# Tuning an antibody against a ferredoxin

The target is a ferredoxin from Actinomycetes, one of a family of small iron-sulfur proteins that carry electrons. The site on it combines a hydrophobic patch on two helices, an acidic stretch along a loop and strand, and loops with exposed backbone.

Target sequence: MHVDVDTEKCCGAGQCVLLAPEVFDQREEDGIVVLLDAEPAEEQHGPVREAAAVCPGMAISLTP

The binder is an antibody Fv with a heavy chain (HC) and a light chain (LC).

Starting sequences: VH: QVQLVQSGAEVKKPGSSVKVSCKASGYTFTSHVIHWVRQAPGQGLEWMGIIKTGRNRAYYNQRFKGRVTITADESTSTAYMELSSLRSEDTAVYYCARIEVEPFALVYWGQGTLVTVSS VL: DIVMTQTPLSLSVTPGQPASISCRSSQSLVAGYGINLLHWYLQKPGQSPQLLIYKASNRASGVPDRFSGSGSGTDFTLKISRVEAEDVGVYYCMQPFTIYTTFGQGTKLEIK

Predicted complex (target, then binder):
Amino acid sequence: MHVDVDTEKCCGAGQCVLLAPEVFDQREEDGIVVLLDAEPAEEQHGPVREAAAVCPGMAISLTP
Amino acid sequence: QVQLVQSGAEVKKPGSSVKVSCKASGYTFTSHVIHWVRQAPGQGLEWMGIIKTGRNRAYYNQRFKGRVTITADESTSTAYMELSSLRSEDTAVYYCARIEVEPFALVYWGQGTLVTVSS
Amino acid sequence: DIVMTQTPLSLSVTPGQPASISCRSSQSLVAGYGINLLHWYLQKPGQSPQLLIYKASNRASGVPDRFSGSGSGTDFTLKISRVEAEDVGVYYCMQPFTIYTTFGQGTKLEIK
């Protein structure tokens, strides 16, 4: 699984940090997503899919 | 089985501090945040903050500004919540909790720790 | 902060009768793909809160089908079609829409 983030779409909600804190962080000043791991291990795939699904800005894209 | 086990009840004097522990088991500790929620007698649930356990980075409810410190120790899989400058209104049951990913909801709760603040 | 307002704050119901609880958020809880990030919890006397309904309308595992959730955006409703004695406790709505979680004030359900 490969993870991409589009910071221009991010609304700074922080749901991704709640769901997958080893893969995503957020900037302190505005909450915009920071990608920590673009190639997460298999045990992270569930949390990452949920983060992409609930993202209000649709800022997280996943490819096989 | 995901399990959160908290430290025992405490009685404290006003102006002192309390540190409640939450030992996690049954999952990779650094892969999830830990929430802290309290409930005063006869009152509702009040969110206090979270800790990113792998980075030891906390986010706080501003209501507790400067009085709460949330930390984590990876080596013991334990999160801590310390509340300082205690007042009588801080008498409450303190819970730690964790999200279950699929519903994206707090499903796993510790048993609660009663902290009583009295002179 | 997203403010969650529940009504009523207290509810006394004859067994077998329906009950309805409202939750209003100060801003929209609509997330990706139209998902409403609003959950309902029941806290029975002496217990930790337990999940009843997640994402506005989905029953959690083991929750009886007499519980249902509806609504979207800022207005949500929890319904119990026929109240039973085991339903006594305090019901909370909760949002995980931002990293700063908030709960409604709670609705205490009693049997009369």
């Amino acid at each position: 699984m490969h993870v991409d983030v589009d910071t221009e779409k991010c609304c700074g909600a922080g749901q991704c940090v709640l769901l997958a804190p080893e893969v995503f962080d957020q900037r302190e000043e505005d909450g915009i997503v920071v990608l920590l791991d673009a190639e997460p291990a298999e045990e992270q795939h569930g949390p990452v899919r949920e983060a992409a699904a609930v993202c209000p800005g649709m800022a997280i894209s996943l490819t096989p | 089985q995901v399990q959160l086990v908290q430290s025992g009840a405490e009685v404290k004097k006003p102006g002192s501090s309390v540190k409640v522990s939450c030992k996690a088991s049954g999952y990779t500790f650094t892969s999830h945040v830990i929430h802290w929620v309290r409930q005063a007698p006869g009152q509702g649930l009040e969110w206090m903050g979270i800790i990113k356990t792998g980075r030891n980075r906390a986010y706080y409810n501003q209501r507790f500004k400067g009085r709460v410190t949330i930390t984590a120790d990876e080596s013991t899989s334990t999160a801590y919540m310390e509340l300082s400058s205690l007042r009588s209104e801080d008498t409450a049951v303190y819970y730690c909790a964790r999200i279950e990913v699929e519903p994206f909801a707090l499903v796993y709760w510790g048993q609660g720790t009663l902290v009583t603040v009295s002179s | 902060d997203i403010v969650m307002t529940q009504t009523p704050l207290s509810l006394s119901v004859t067994p077998g009768q329906p009950a309805s609880i409202s939750c209003r958020s100060s801003q929209s809880l609509v997330a990706g793909y139209g998902i409403n990030l609003l959950h309902w919890y029941l806290q029975k006397p002496g217990q930790s809160p337990q999940l009843l309904i997640y994402k506005a309308s989905n029953r959690a595992s083991g929750v009886p089908d007499r519980f249902s959730g509806s609504g979207s955006g800022t207005d949500f409703t929890l319904k119990i079609s026929r109240v039973e004695a085991e339903d006594v406790g305090v019901y909370y709505c909760m949002q995980p829409f931002t990293i700063y979680t908030t709960f409604g004030q709670g609705t205490k359900l009693e049997i009369k």

Numbering runs sequentially along each chain. Binder residues carry an HC or LC label, and unlabelled residues belong to the target. Every structure and binding effect described here is computed, not measured. Each design is made from, and compared with, the best one so far, called the parent sequence.

## 1. HC I99L and LC A31S

What happens when HC I99L in CDR-H3 is paired with LC A31S in CDR-L1?

Result: Predicted affinity is much lower. In the parent sequence, HC Ile99 grazes Leu18 and Leu19, while LC Ala31 rests on Val54. The new design has no reliable binding pose, so its contacts cannot explain the loss. Either the altered branching or a hydroxyl beside a hydrophobic surface could be responsible.

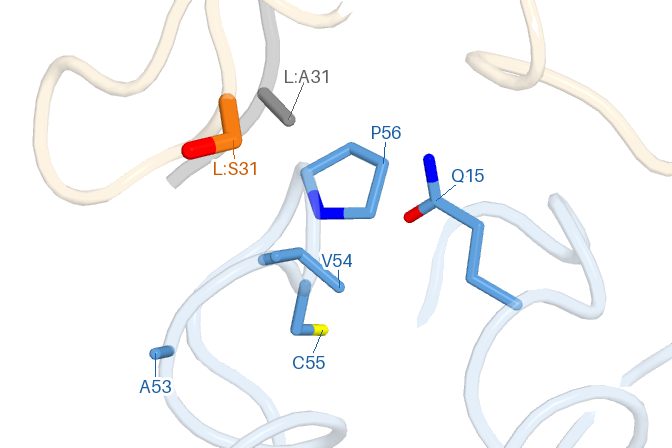
LC A31S near Gln15, Val54 and Pro56, with the old side chain gray, the new one orange and target residues blue. Dashes in these pictures mark polar contacts in a single prediction; only those that persist from model to model count as bonds in the text.

## 2. HC I99W and LC Y33V

How does the binder respond if CDR-H3 gains bulk through HC I99W while CDR-L1 sheds some through LC Y33V?

Result: The pair is predicted to be strongly deleterious. LC Tyr33 lies against Ala53 and Met58 in the parent sequence, and no dependable complex emerges after the swaps. Valine may be too short for that surface, or tryptophan too large beside Leu18 and Leu19.

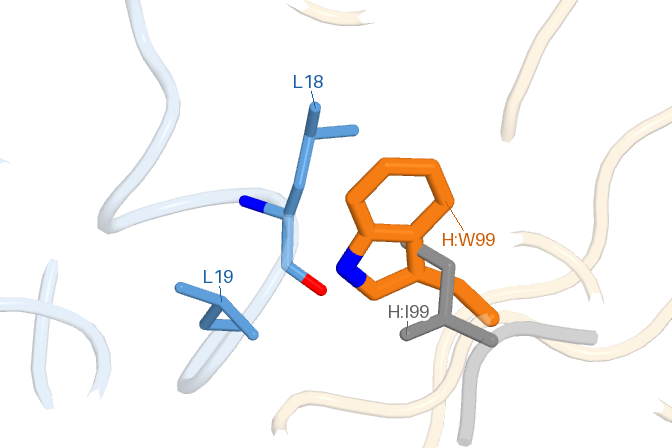
HC I99W laid onto the parent sequence's pose, beside Leu18 and Leu19.

## 3. HC S31H

What does HC S31H, a ring in place of a hydroxyl, do in CDR-H1?

Result: The swap is predicted to be beneficial and joins the parent sequence. HC Ser31 hydrogen-bonds to Glu22 and Gln44, whereas histidine packs against Glu43 and Gln44. The neighboring HC Thr30 also loses its bond to Glu22. Broader contact with the helix apparently outweighs these hydrogen bonds, perhaps because water competes for them.

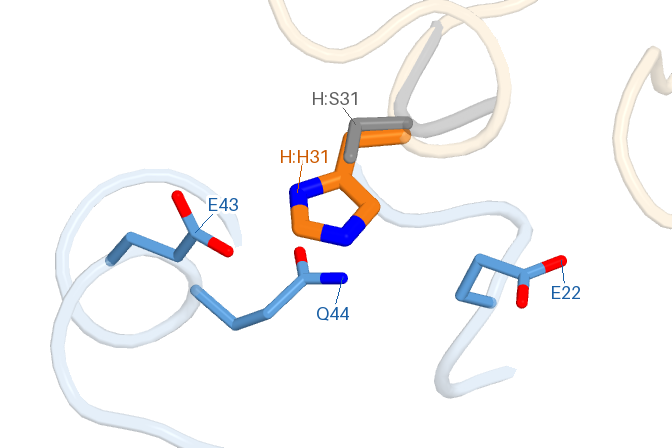
HC S31H with Glu22, Glu43 and Gln44.

## 4. LC I35L

Does moving a side-chain branch with LC I35L matter in CDR-L1?

Result: This swap is predicted to be neutral and is not kept. Isoleucine only brushes Ala53 and Val54, while leucine settles against Val54. The closer fit seems too small a change to matter.

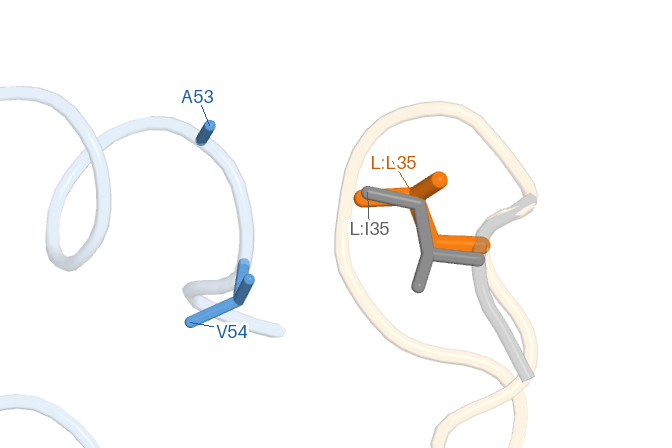
LC I35L next to Ala53 and Val54.

## 5. HC F104R

What follows when HC F104R trades an aromatic ring in CDR-H3 for a positive charge?

Result: The change is computed to be highly unfavorable. HC Phe104 nestles among Gln15, Leu18, Leu19 and Val54, bridging both helices. With arginine, the binder cannot be placed with confidence. A likely reason is the cost of burying a charge among largely nonpolar side chains, added to the loss of the ring's packing.

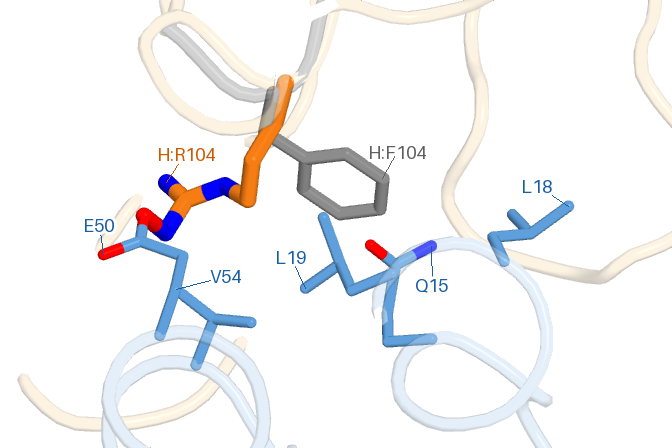
HC F104R among Gln15, Leu18, Leu19, Glu50 and Val54.

## 6. LC G32S and LC L37R

How do two CDR-L1 swaps, LC G32S and LC L37R, fare together?

Result: They are predicted to be very harmful. In the parent sequence, LC Gly32 makes a backbone-to-backbone hydrogen bond with Val54, and LC Leu37 leans on Gln15. The new pose is uncertain. Serine might disturb the close backbone approach that glycine allows, or arginine might crowd the hydrophobic patch, but the two effects cannot be separated.

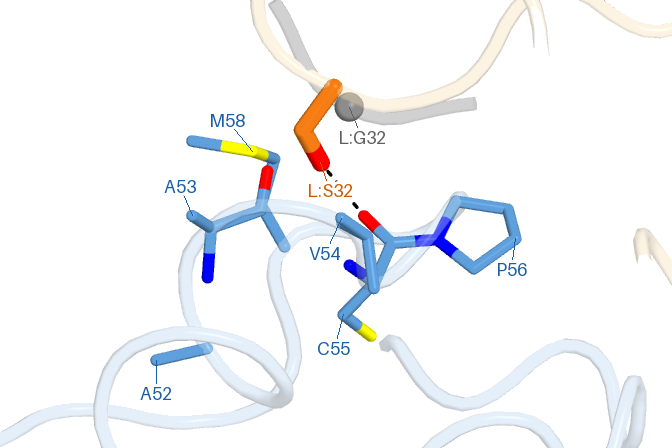
LC G32S beside the target segment from Ala52 to Pro56, and Met58.

## 7. HC G54S and LC A31G

What if CDR-H2 gives up a glycine through HC G54S while CDR-L1 acquires one through LC A31G?

Result: Predicted affinity is higher, and both swaps are carried forward. HC Ser54 packs against Glu22, which the glycine hardly reaches. LC Gly31 trades alanine's packing on Val54 for glancing contact with Val54, Cys55 and Pro56, and LC Leu37 stops packing on Gln15. The Glu22 contact is a plausible source of the gain, though this design alone cannot assign credit.

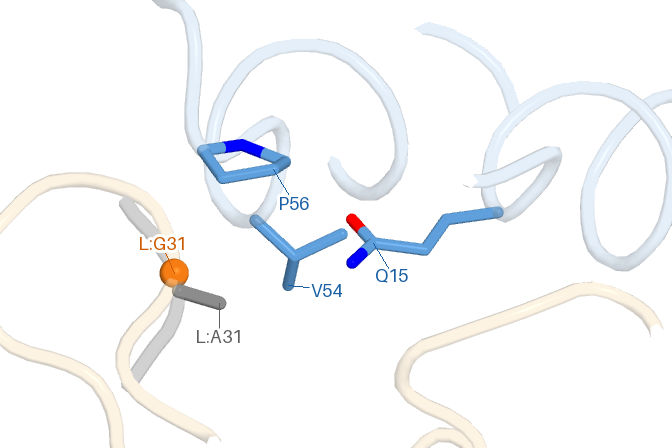
LC A31G with Gln15, Val54 and Pro56.

## 8. HC E100A

Against an acidic target, what is the effect of removing a negative charge from CDR-H3 with HC E100A?

Result: The swap is predicted to be harmless but no improvement, so the parent sequence stands. Neither glutamate nor alanine keeps a consistent contact with the target. The charge is probably too far from the surface to count.

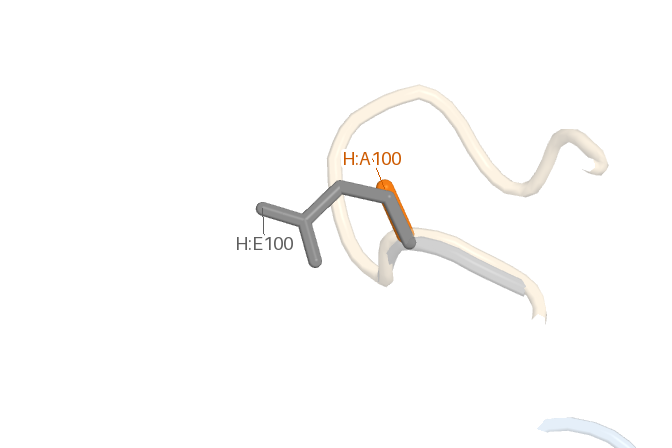
HC E100A, with no target residue near enough to draw.

## 9. HC K52V

What comes of HC K52V, which replaces a long, charged side chain in CDR-H2 with a short, nonpolar one?

Result: It is computed to be favorable, and this design becomes the parent sequence. HC Lys52 packs on Val17 and Pro21, bonds to the Pro21 backbone and forms a salt bridge with Asp25. Valine merely skims Val17 and Pro21.

Nearby, however, HC Arg55 gains hydrogen bonds to the backbones of Pro21 and Phe24 and packs against Asp25. The smaller side chain seems to make room for a neighbor that uses the site better.

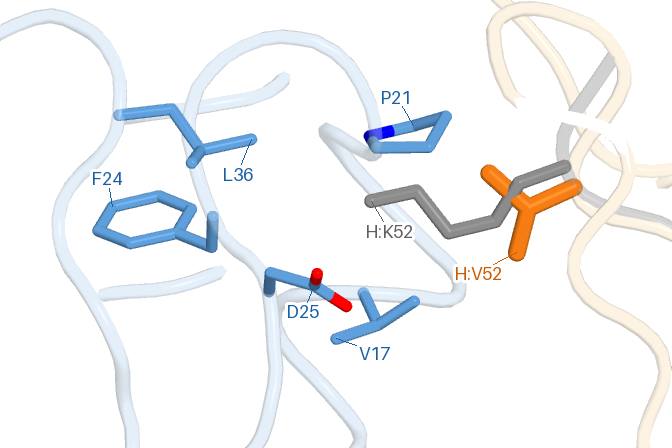
HC K52V with Val17, Pro21, Phe24, Asp25 and Leu36.

## 10. HC F104Y and LC Y33R

How does the interface take HC F104Y together with LC Y33R?

Result: Predicted affinity is far lower. HC Tyr104 keeps the partners of phenylalanine, while LC Arg33 holds Ala53 but loses Met58. Elsewhere, HC His31 gains a bond to Glu43 and stops packing on Gln44. The cost may come from uncovering Met58, from pushing a hydroxyl into the hydrophobic patch, or from both.

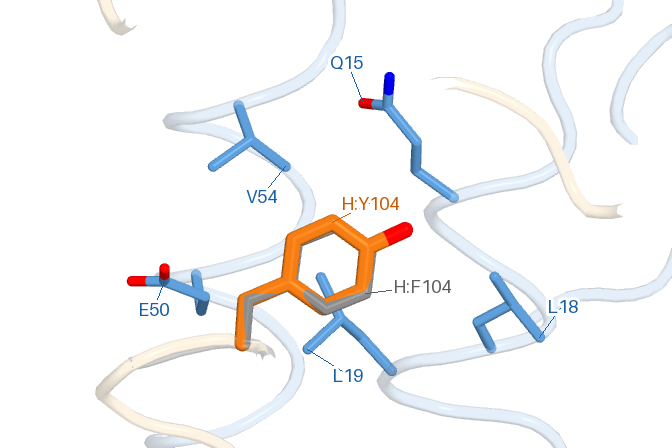
HC F104Y surrounded by Gln15, Leu18, Leu19, Glu50 and Val54.

## 11. HC V52F and LC G31A

What happens when two residues grow at once, through HC V52F and LC G31A?

Result: The combination is predicted to be severely deleterious. Both make firmer contact than before, HC Phe52 with Val17 and Pro21 and LC Ala31 with Val54, and LC Leu37 regains Gln15. Yet CDR-H2 loses hydrogen bonds from HC Arg55 to the Phe24 backbone, HC Arg57 to the Gln26 backbone, and HC Tyr59 to Gln26. The bulky ring may win its packing by displacing this polar network.

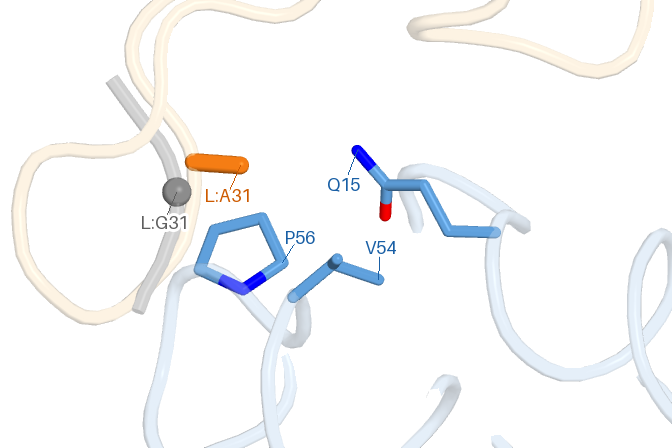
LC G31A facing Gln15, Val54 and Pro56.

## 12. LC G32R and LC Y33F

What do the adjacent swaps LC G32R and LC Y33F do?

Result: Together they are computed to be strongly unfavorable. The backbone bonds from LC Gly32 to Val54 and Cys55 disappear, and arginine lies on Met58 instead. LC Phe33 keeps Met58 but loses Ala53, while LC Leu37 picks up Gln15. Losing the backbone pairing is a likely cause, although the missing tyrosine hydroxyl may contribute.

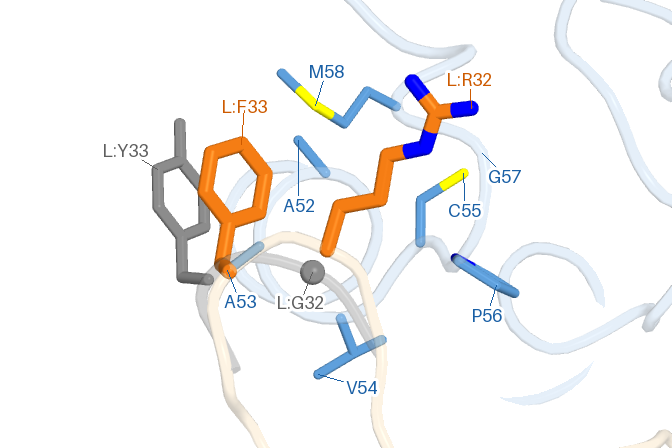
LC G32R and LC Y33F along the target segment from Ala52 to Met58.

## 13. HC H31N

How does asparagine compare with histidine in HC H31N?

Result: Predicted affinity is lower. In the current parent sequence, HC His31 hydrogen-bonds to Glu22 and Gln44 and packs against both, as well as Glu43. Asparagine bonds to Glu43 and Gln44 but lacks the packing, which suggests that polar groups alone do not replace the ring.

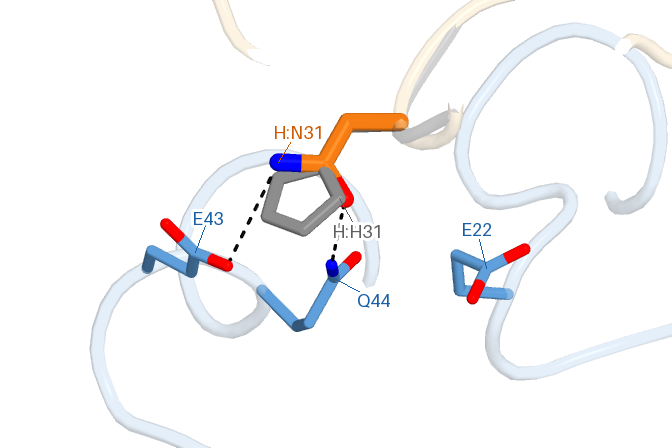
HC H31N near Glu22, Glu43 and Gln44.

## 14. LC G31A

What does LC G31A do by itself?

Result: It is predicted to be neutral, and glycine stays. Alanine turns light contact into packing on Val54 without evident benefit. This points to HC V52F as the damaging swap in design 11, alone or in combination. It also suggests that HC G54S supplies the gain in design 7, though the background has since changed.

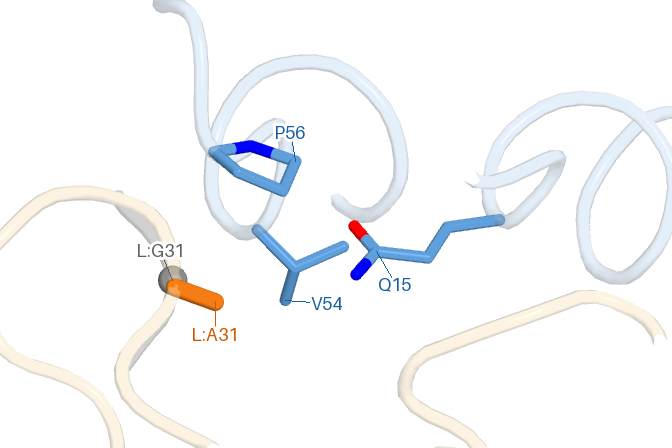
LC G31A beside Gln15, Val54 and Pro56.

## 15. LC P96L

What is the consequence of replacing a CDR-L3 proline through LC P96L?

Result: Predicted affinity is about the same, so the swap is left behind. Both residues sit at the fringe of Gln15 and Leu18. Around them, HC Ile99 shifts from Leu19 to Leu18, HC Val101 gains Leu19, and LC Leu37 gains Gln15. The packing appears to rearrange with little net effect.

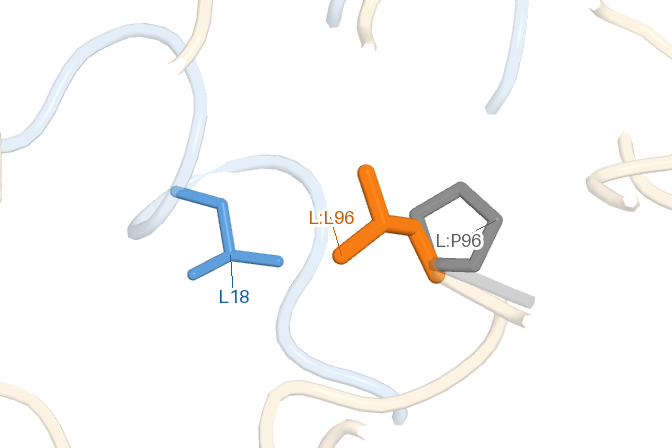
LC P96L next to Leu18.

## 16. LC L37N and LC F97T

How do two smaller, polar side chains perform in LC L37N and LC F97T?

Result: This pair is predicted to be very harmful. In the parent sequence, LC Leu37 contacts Val54, while LC Phe97 covers Pro56 and bonds to Gln15 through its backbone. The new design yields no trustworthy pose. Lost hydrophobic contact is a reasonable explanation, but neither swap is tested alone.

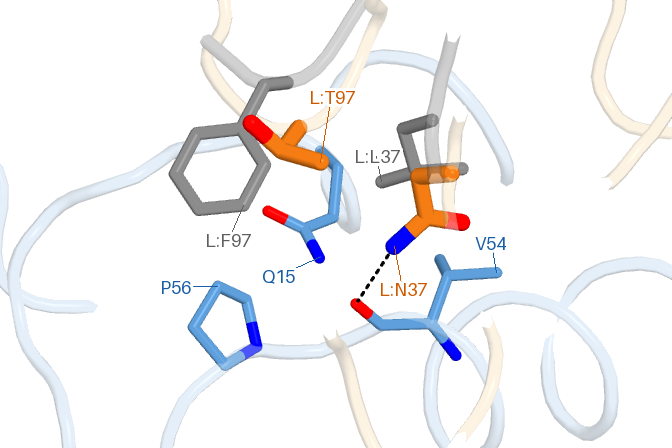
LC F97T and LC L37N with Gln15, Val54 and Pro56.

## 17. HC H31S

Now that CDR-H2 has changed, what does restoring the original serine with HC H31S do?

Result: The reversal is computed to be unfavorable. Serine only brushes Pro21, Glu22 and Gln44, without the bonds or packing of histidine. As in designs 3 and 13, the ring's reach and surface seem to matter.

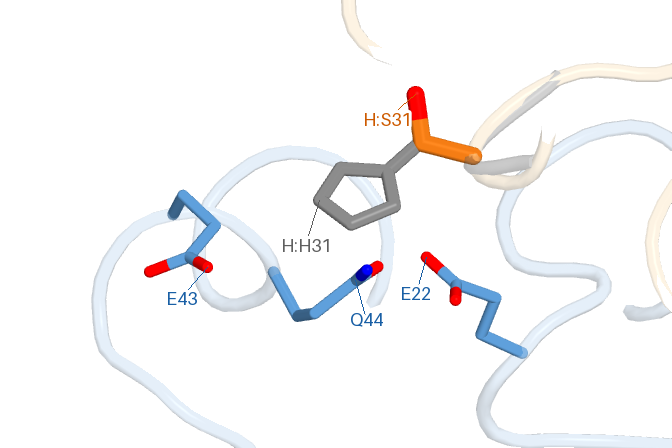
HC H31S alongside Glu22, Glu43 and Gln44.

## 18. HC V101R

What happens when HC V101R adds a positive charge to CDR-H3?

Result: The swap is predicted to be strongly deleterious. HC Val101 fits against Pro47 and Glu50. Arginine could in principle pair with Glu50, but no well-defined complex results. There may be too little room for a long side chain against this helix.

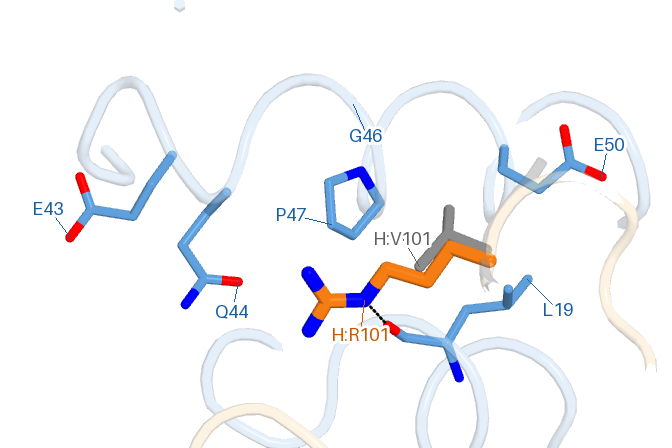
HC V101R near Leu19, Glu43, Gln44, Pro47 and Glu50.

## What this target wants from a binder

The best overall is design 9, which carries HC S31H, HC K52V, HC G54S and LC A31G. Its predicted affinity is much higher than that of the starting design, and its interface is modelled with confidence.

Final sequences: VH: QVQLVQSGAEVKKPGSSVKVSCKASGYTFTHHVIHWVRQAPGQGLEWMGIIVTSRNRAYYNQRFKGRVTITADESTSTAYMELSSLRSEDTAVYYCARIEVEPFALVYWGQGTLVTVSS VL: DIVMTQTPLSLSVTPGQPASISCRSSQSLVGGYGINLLHWYLQKPGQSPQLLIYKASNRASGVPDRFSGSGSGTDFTLKISRVEAEDVGVYYCMQPFTIYTTFGQGTKLEIK

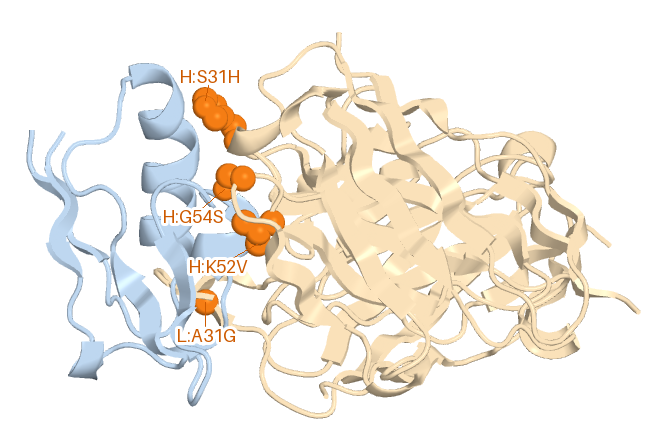
The whole final complex, with the target pale blue, the binder pale orange and side chains that differ from the start as orange spheres.

At the hydrophobic patch, the predictions favor HC Phe104 against Leu18, Leu19 and Val54, with compact HC Val101 on Pro47. They also support keeping aliphatic HC Ile99 and LC Leu37, aromatic LC Tyr33 and LC Phe97 over Met58 and Pro56, and LC Gly32 for backbone pairing, although that evidence comes from paired swaps. LC Ile99, which bonds to the Ala13 backbone, and LC Lys55, which pairs with Glu50, are part of the interface but remain untested.

Along the acidic stretch, the predictions favor histidine at HC 31, between Glu22 and Gln44, and probably serine at HC 54. Valine at HC 52 is preferred to lysine or phenylalanine, apparently because it leaves HC Arg55, HC Arg57 and HC Tyr59 free to engage Asp25, Gln26, Glu28 and the nearby backbone.

HC 100, LC 31, LC 35 and LC 96 tolerate the single swaps tried there. The predictions argue against arginine at HC 101 or HC 104, despite the target's negative charge, and against extra packing that comes at the expense of hydrogen bonds to the target's backbone.